# Designing a nanobody against a RelE/StbE toxin

The target is a RelE/StbE family mRNA interferase toxin from a type II toxin-antitoxin system of Candidatus Shapirobacteria, or possibly one domain of it. The site spans a helical surface and neighbouring loops and strands.

Target sequence: MKVIFDTKFRKIIKKRFPKSSMVRYQFTNRLKMFIDDPKNDVLKCHKLTGKMAGLNAMSVNGDVRAIYYMKCEDVACFIDIGTHNQVYGK

Starting nanobody (VHH): QVQLQESGGGVVGPGGSLRLACAFSGRTSGIEEVAWFRQTPGEERDFVAAINMKNGRTSYGDFVEGRFTITRDNAKNTVNLQMNFLKPEDTADYYCAAQVRGRGGRMSEYWGQGTQVTVSS

Predicted structure:
């Protein structure tokens, strides 16, 4: 799996999660797992519905989710990251 | 509040072993994940290992290459890092961190003060 980041994603992660926080390292670790095998059980990757149809969620920790879409079969584009309320409460 | 204290650091020769411990105190009931990180001066922290406190699942940084093992001891309120086949590049300050679920499901982070590991010939 290849990964790219949407233009605003880098601003979002920097704003919401301070450098050297557990979330920043958890995301990096989960991203490595995702690149290796997105079907890894730890990631709990799944399609979203409703207003977020066409997007997918990857678990970062018990609360934080990273949101992506499949640009093509082997390329995922990450667009958002945040707590459950930050991502789904929109 | 949760307090974390690392112990077990020290000086060893190449190929040696050390066992680090992270002891928790305070309000430990909400701890969901515990991790070890390491840092050398002038560099960003590197992820070493993590364990999910609910189901025991573990993960490791790539540089670990099977040499370290993270385990939990619920009876002692500790998480341990067994480090084998140590190399000079493993020299760093080692920190434990805990991610704790609070009221309303909000997650907070708590960090220890660190323990120094030095691998020298």
């Amino acid at each position: 799996m290849k990964v790219i980041f949407d233009t605003k994603f880098r601003k979002i992660i920097k704003k919401r999660f301070p450098k050297s926080s557990m979330v920043r390292y958890q995301f990096t670790n989960r991203l490595k797992m995702f690149i290796d095998d997105p079907k890894n059980d730890v990631l709990k990757c799944h399609k979203l519905t409703g207003k977020m149809a066409g997007l997918n969620a990857m678990s970062v920790n018990g609360d934080v989710r990273a949101i992506y879409y499949m640009k093509c079969e082997d390329v995922a584009c990450f667009i958002d990251i945040g707590t459950h309320n930050q991502v789904y409460g929109k | 509040q949760v307090q974390l204290q690392e112990s077990g650091g020290g000086v060893v020769g190449p190929g040696g072993s050390l066992r680090l411990a992270c002891a928790f105190s305070g309000r430990t009931s909400g701890i969901e994940e515990v991790a070890w990180f390491r840092q050398t001066p002038g560099e960003e922290r590197d992820f070493v290992a993590a364990i999910n406190m609910k189901n025991g699942r573990t993960s490791y940084g790539d540089f670990v290459e099977g040499r370290f093992t993270i385990t939990r001891d619920n009876a002692k309120n500790t998480v341990n890092l067994q480090m084998n086949f140590l190399k000079p590049e493993d020299t760093a300050d080692y920190y434990c961190a805990a991610q704790v679920r609070g009221r309303g499901g909000r997650m907070s982070e708590y960090w220890g003060q660190g323990t120094q590991v030095t691998v020298s010939s």

All structures and binding outcomes here are computed, not measured in a laboratory. Numbering is sequential along each chain, with no antibody scheme. Substitutions are always in the nanobody, and each mutant is compared with the incumbent, the best design so far.

## 1. A35F

Q: A35, in CDR1, only grazes target M22. Might the A35F mutant be expected to bind more poorly?

A: Yes, poorer binding is expected. No reliable pose emerges, perhaps because the ring needs more room than exists beside target M22.

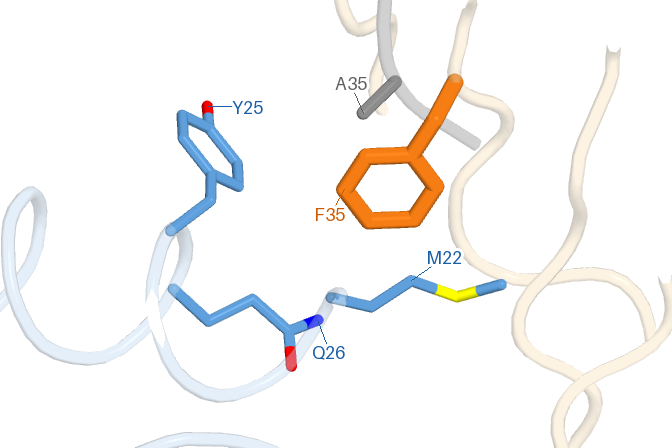
A35F near target M22, Y25 and Q26, with the old side chain gray, the new one orange and target residues blue. In every panel, a dashed line is a polar contact in that particular model; only those that persist from model to model count as bonds in the text.

## 2. R101K

Q: R101, in CDR3, hydrogen-bonds to the backbone of target G62. How does R101K look for binding?

A: Unremarkable, with predicted binding about unchanged. Lysine keeps the charge but makes no lasting contact, so that hydrogen bond seems dispensable.

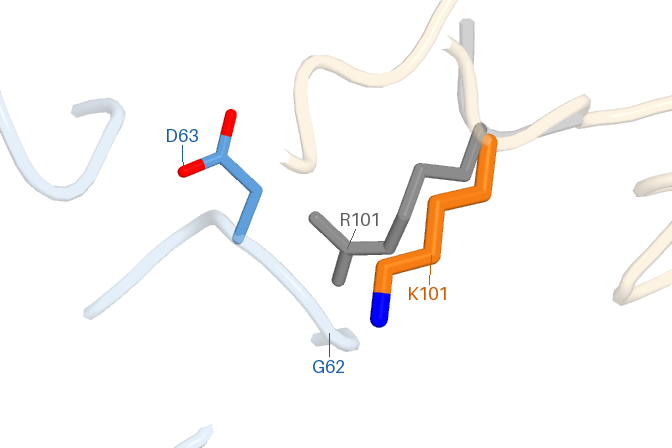
R101K near target G62 and D63.

## 3. M107H

Q: M107, in CDR3, rests against target D63. How should M107H rank against the incumbent?

A: Roughly level in predicted binding. Histidine touches target G62 and D63, while nanobody R101 loses its backbone bond. The changes may offset each other.

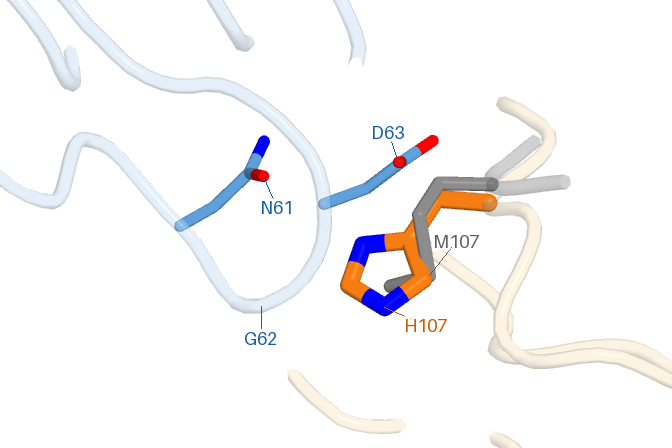
M107H near target N61, G62 and D63.

## 4. E33I

Q: E33, in CDR1, hydrogen-bonds to target Q26. Is E33I predicted to be better, worse or a tie?

A: Much worse, with no dependable pose. Isoleucine's side chain cannot hydrogen-bond, which probably makes it a poor neighbour for this polar patch.

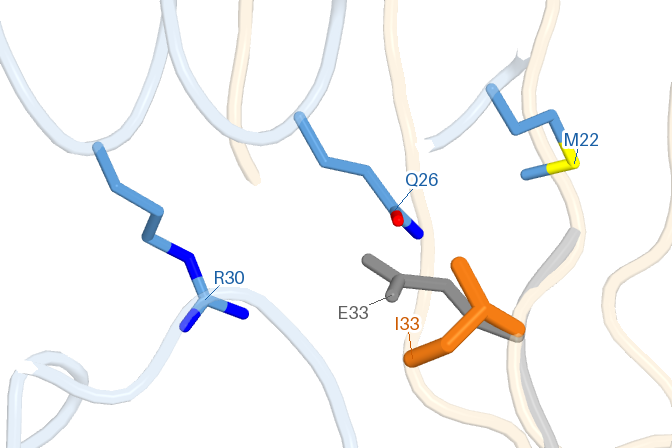
E33I, overlaid on the incumbent's pose, near target M22, Q26 and R30.

## 5. G105N

Q: G105, in CDR3, just brushes target D63. Might G105N be expected to weaken binding?

A: No; predicted binding is similar. Asparagine also only brushes target D63, suggesting a peripheral position.

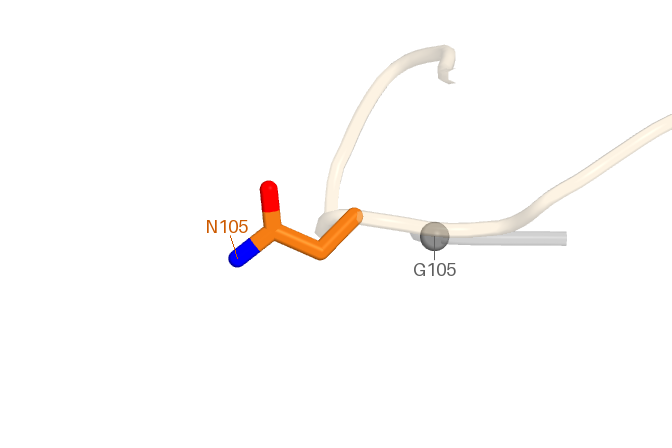
G105N, with no target residue close enough to draw.

## 6. A97T

Q: A97, at the base of CDR3, sits against target M22. How does A97T look?

A: Very poor; predicted binding deteriorates sharply, and the pose becomes uncertain. Even threonine's modest extra bulk may crowd the methionine.

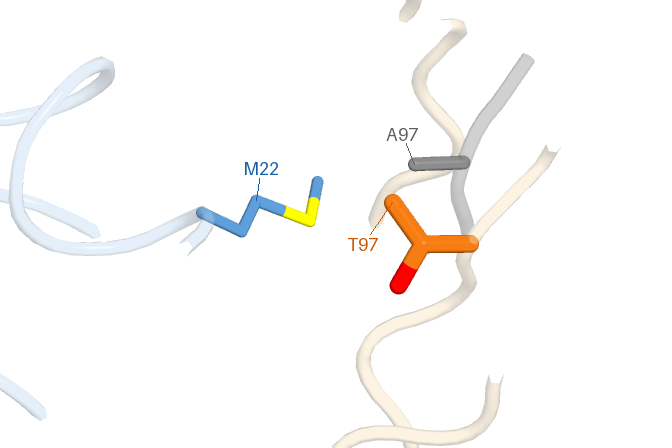
A97T beside target M22.

## 7. A97Y

Q: Tyrosine now replaces the same alanine against target M22. Where should A97Y rank?

A: Far below the incumbent in predicted binding, again without a trustworthy pose. Both replacements exceed alanine in size, pointing to a tight space.

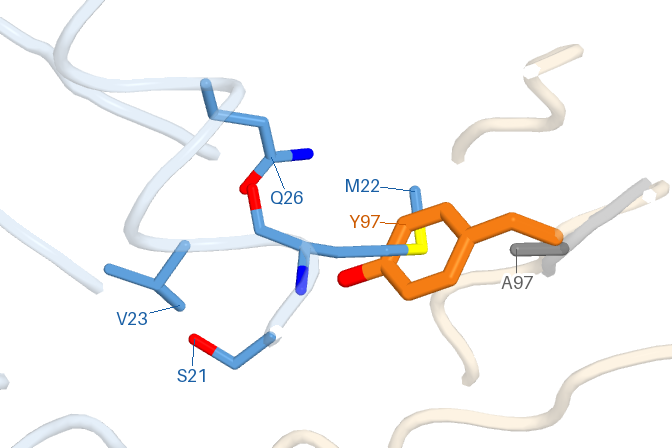
A97Y, overlaid on the incumbent's pose, near target S21, M22, V23 and Q26.

## 8. A50D

Q: A50, in CDR2, has no persistent target contact. Does the prediction make A50D better, worse or a tie?

A: Better, and it becomes the incumbent. Aspartate hydrogen-bonds to target Q26 and forms a salt bridge with target R30, probably explaining the gain. Nanobody E33 shifts from target Q26 to N61 and the G62 backbone. Nanobody F47 gains contact with target Q26, while nanobody Q99 and R101 each lose a hydrogen bond.

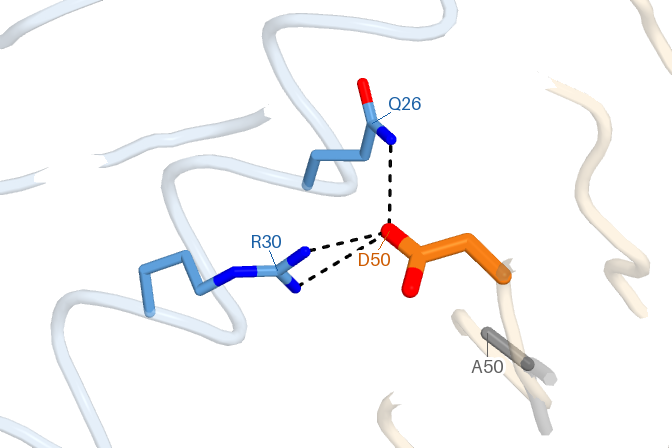
A50D near target Q26 and R30.

## 9. D50Y and E109H

Q: D50 engages target Q26 and R30. E109, in CDR3, lies against target S21 and M22 and bonds to the M22 backbone. Might D50Y with E109H be expected to bind more poorly?

A: Yes, far poorer binding is expected, and no convincing pose appears. Rings replace two interacting acids, so either substitution could be responsible.

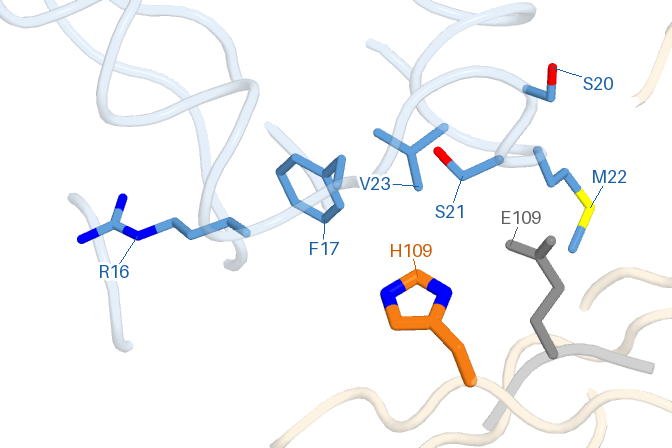
E109H near target F17, S20, S21, M22 and V23.

## 10. G104S

Q: G104, in CDR3, makes no consistent target contact. How does G104S look?

A: Unremarkable; predicted binding stays about the same. Serine also finds no partner, which likely explains the tolerance.

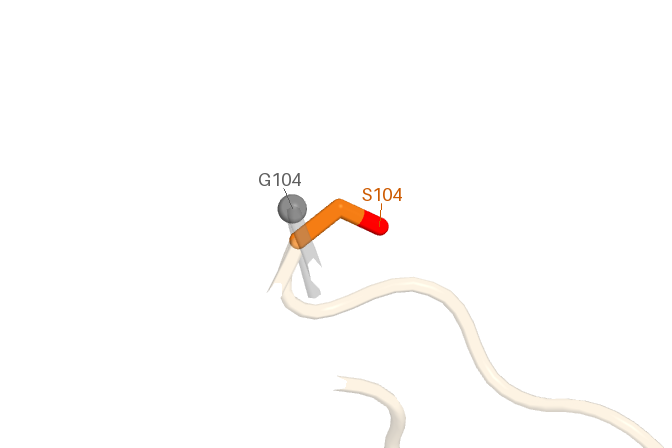
G104S, with no target residue near enough to show.

## 11. R101L

Q: In the incumbent carrying A50D, R101 forms a salt bridge with target D63. How should R101L rank?

A: Below the incumbent in predicted binding. Leucine holds no target contact. Since lysine was tolerated earlier, positive charge near target D63 may be what matters.

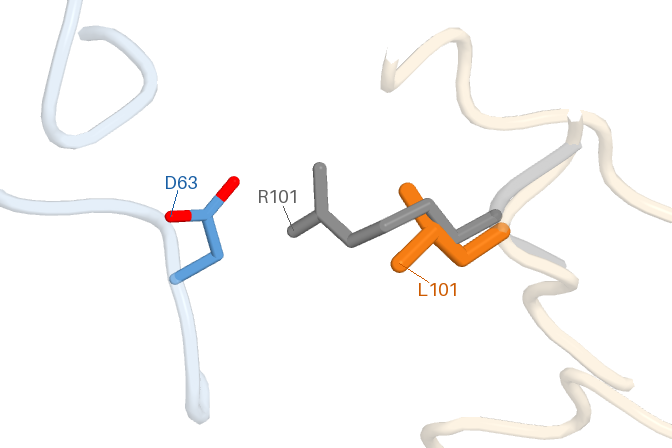
R101L near target D63.

## 12. E33P

Q: E33 now touches target N61 and bonds to the target's G62 backbone. Is E33P forecast as better, worse or a tie?

A: Worse. Proline contacts target M22 and N61 but loses the hydrogen bond. Nanobody R57 gains a bond to the backbone of target D41, while nanobody F47 leaves target Q26. As with isoleucine, packing seems a poor replacement for the carboxylate.

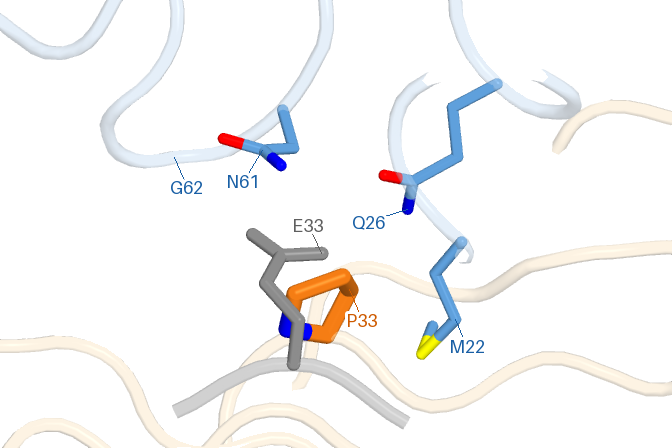
E33P near target M22, Q26, N61 and G62.

## 13. E32R

Q: E32, in CDR1, has no stable target partner. Might E32R be expected to bind more poorly?

A: No; it is predicted to bind better and joins A50D in the incumbent. Arginine forms a salt bridge with target D63, plausibly replacing mild repulsion with attraction.

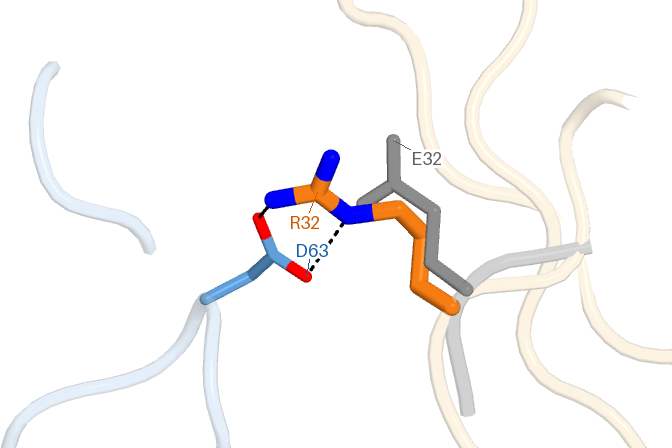
E32R near target D63.

## 14. R101L and E109D

Q: R101 also pairs with target D63, while E109 contacts target S21 and M22, including the M22 backbone. How does R101L with E109D look?

A: Promising: predicted binding improves, and both substitutions carry forward. Leucine only skims target D63, and the shorter aspartate keeps glutamate's contacts. Nanobody A97 gains contact with target M22 as nanobody W111 loses it, and nanobody M107 reaches target V64.

R101L alone scored poorly before, but nanobody R32 may now supply the charge that target D63 needs. Neither substitution is tested alone in this background, so neither earns sole credit.

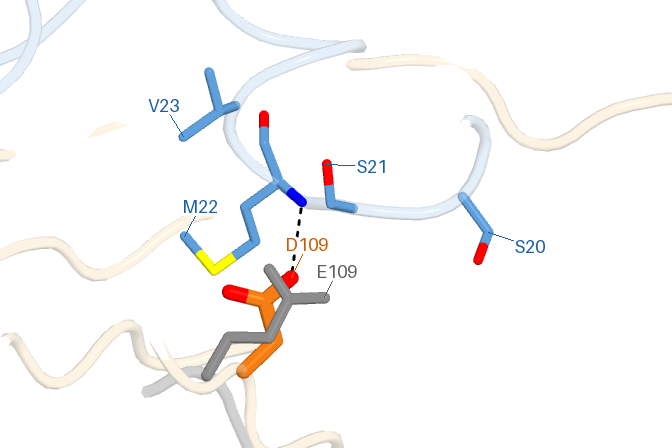
E109D near target S20, S21, M22 and V23.

## 15. R32H and S59E

Q: R32 pairs with target D63, and S59, in CDR2, hydrogen-bonds to target R30. Where should R32H with S59E rank?

A: Far below the incumbent in predicted binding. Histidine merely touches target D63, and glutamate lies against target R30 and V42 without a salt bridge. Nanobody W111 gains contact with target M22 and Y25. Losing either polar link could explain the drop.

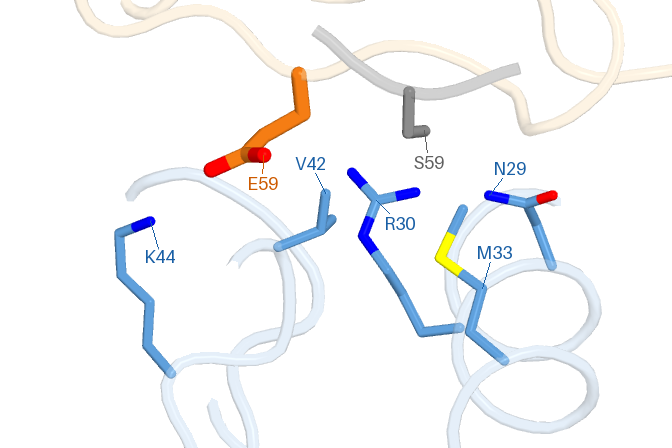
S59E near target N29, R30, M33, V42 and K44.

## 16. T28I and K54R

Q: Neither T28, in CDR1, nor K54, in CDR2, holds a target contact. Is T28I with K54R predicted to be better, worse or a tie?

A: A tie. Neither new side chain engages the target, so both probably lie outside the interface.

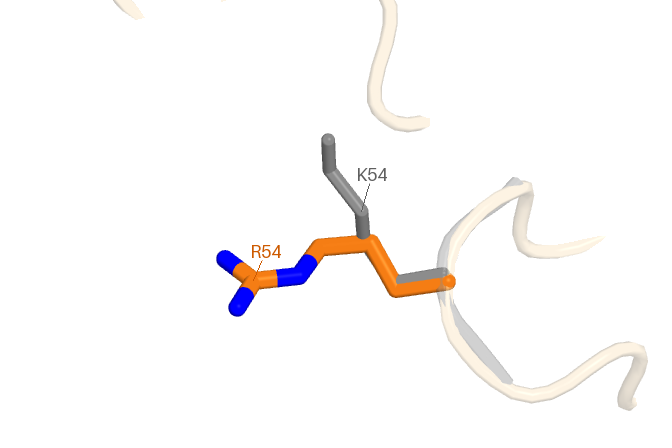
K54R, with no target residue within drawing range.

## 17. R57A

Q: R57, in CDR2, sits near target K44, another positive residue. Might R57A be expected to weaken binding?

A: No; similar binding is expected. Alanine removes the like-charge pairing and adds no contact, suggesting that any repulsion costs little.

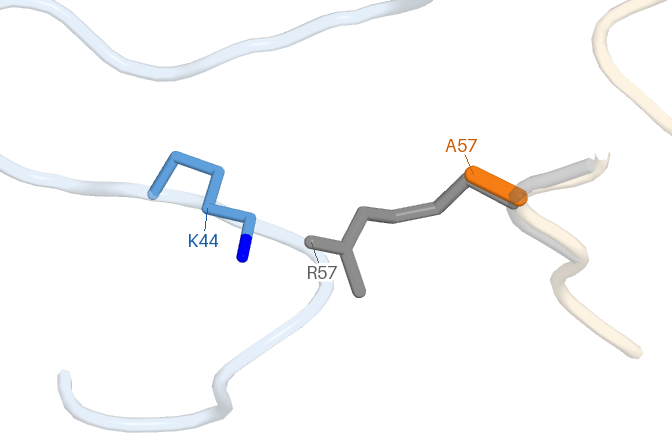
R57A near target K44.

## 18. E33Q and R57A

Q: E33 bonds to target Q26 and the G62 backbone and touches target N61; R57 neighbours target K44. How does E33Q with R57A look?

A: Poor; predicted binding deteriorates. Glutamine keeps the target N61 and G62 contacts but bonds to target D63 instead of Q26. Alanine has no partner, and nanobody M107 leaves target V64. R57A alone was neutral, so E33Q is the likely cause, hinting that charge matters here beyond polarity.

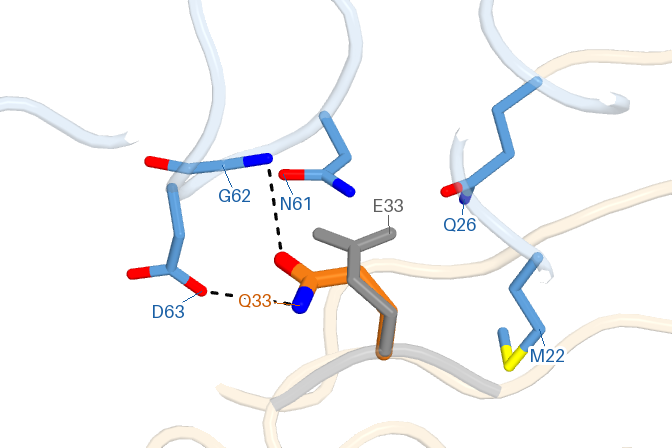
E33Q near target M22, Q26, N61, G62 and D63.

## 19. V34I and R57E

Q: V34, in CDR1, lightly touches target M22, and R57 lies near target K44. How should V34I with R57E rank?

A: Below the incumbent in predicted binding. Isoleucine makes no lasting contact, while glutamate forms a salt bridge with target K44. Nanobody F47 and W111 gain contact with target Q26 and M22 respectively, but nanobody E33 loses target Q26 and nanobody M107 loses target V64. These losses may outweigh the bridge, and either substitution could cause them.

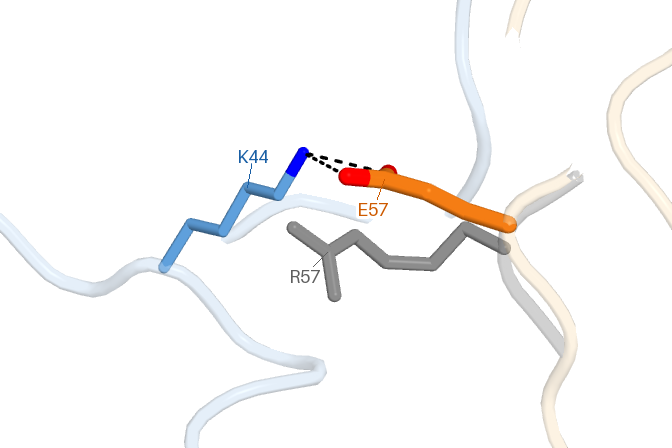
R57E near target K44.

## The resulting design

The best design is the mutant from trial 14, carrying E32R, A50D, R101L and E109D. It is predicted to bind far better than the starting nanobody, with a confidently modelled interface.

Final sequence: QVQLQESGGGVVGPGGSLRLACAFSGRTSGIREVAWFRQTPGEERDFVADINMKNGRTSYGDFVEGRFTITRDNAKNTVNLQMNFLKPEDTADYYCAAQVLGRGGRMSDYWGQGTQVTVSS

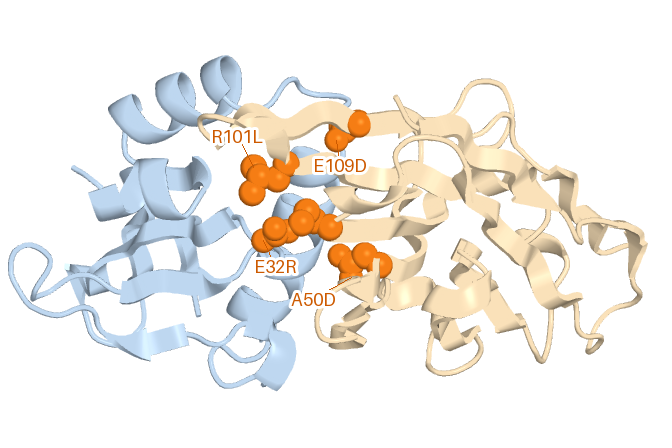
The final complex, with the target pale blue, the nanobody pale orange and side chains that differ from the start as orange spheres.

## What this target wants

The predictions favor a snug fit around target M22, made by nanobody F37, A97, Q99 and D109, with D109 also bonding to its backbone. Nanobody F37 and R45 cover target Y25, nanobody F47 meets target N29, and nanobody M107 rests on target V64 and T83.

Around this core, they favor matched polar groups. Nanobody D50 engages target Q26 and R30, with nanobody S59 also bonding to that arginine. Nanobody E33 links target Q26, N61 and G62, and outperforms every replacement tried. Target D63 appears to want a positive partner, supplied by nanobody R32.

The predictions disfavor extra bulk at nanobody positions 35 and 97, loss of the acid at 33, and leaving target D63 without a countercharge. The substitutions tried at nanobody positions 28, 54, 104 and 105 make little predicted difference, and a salt bridge to target K44 is no guarantee of a gain.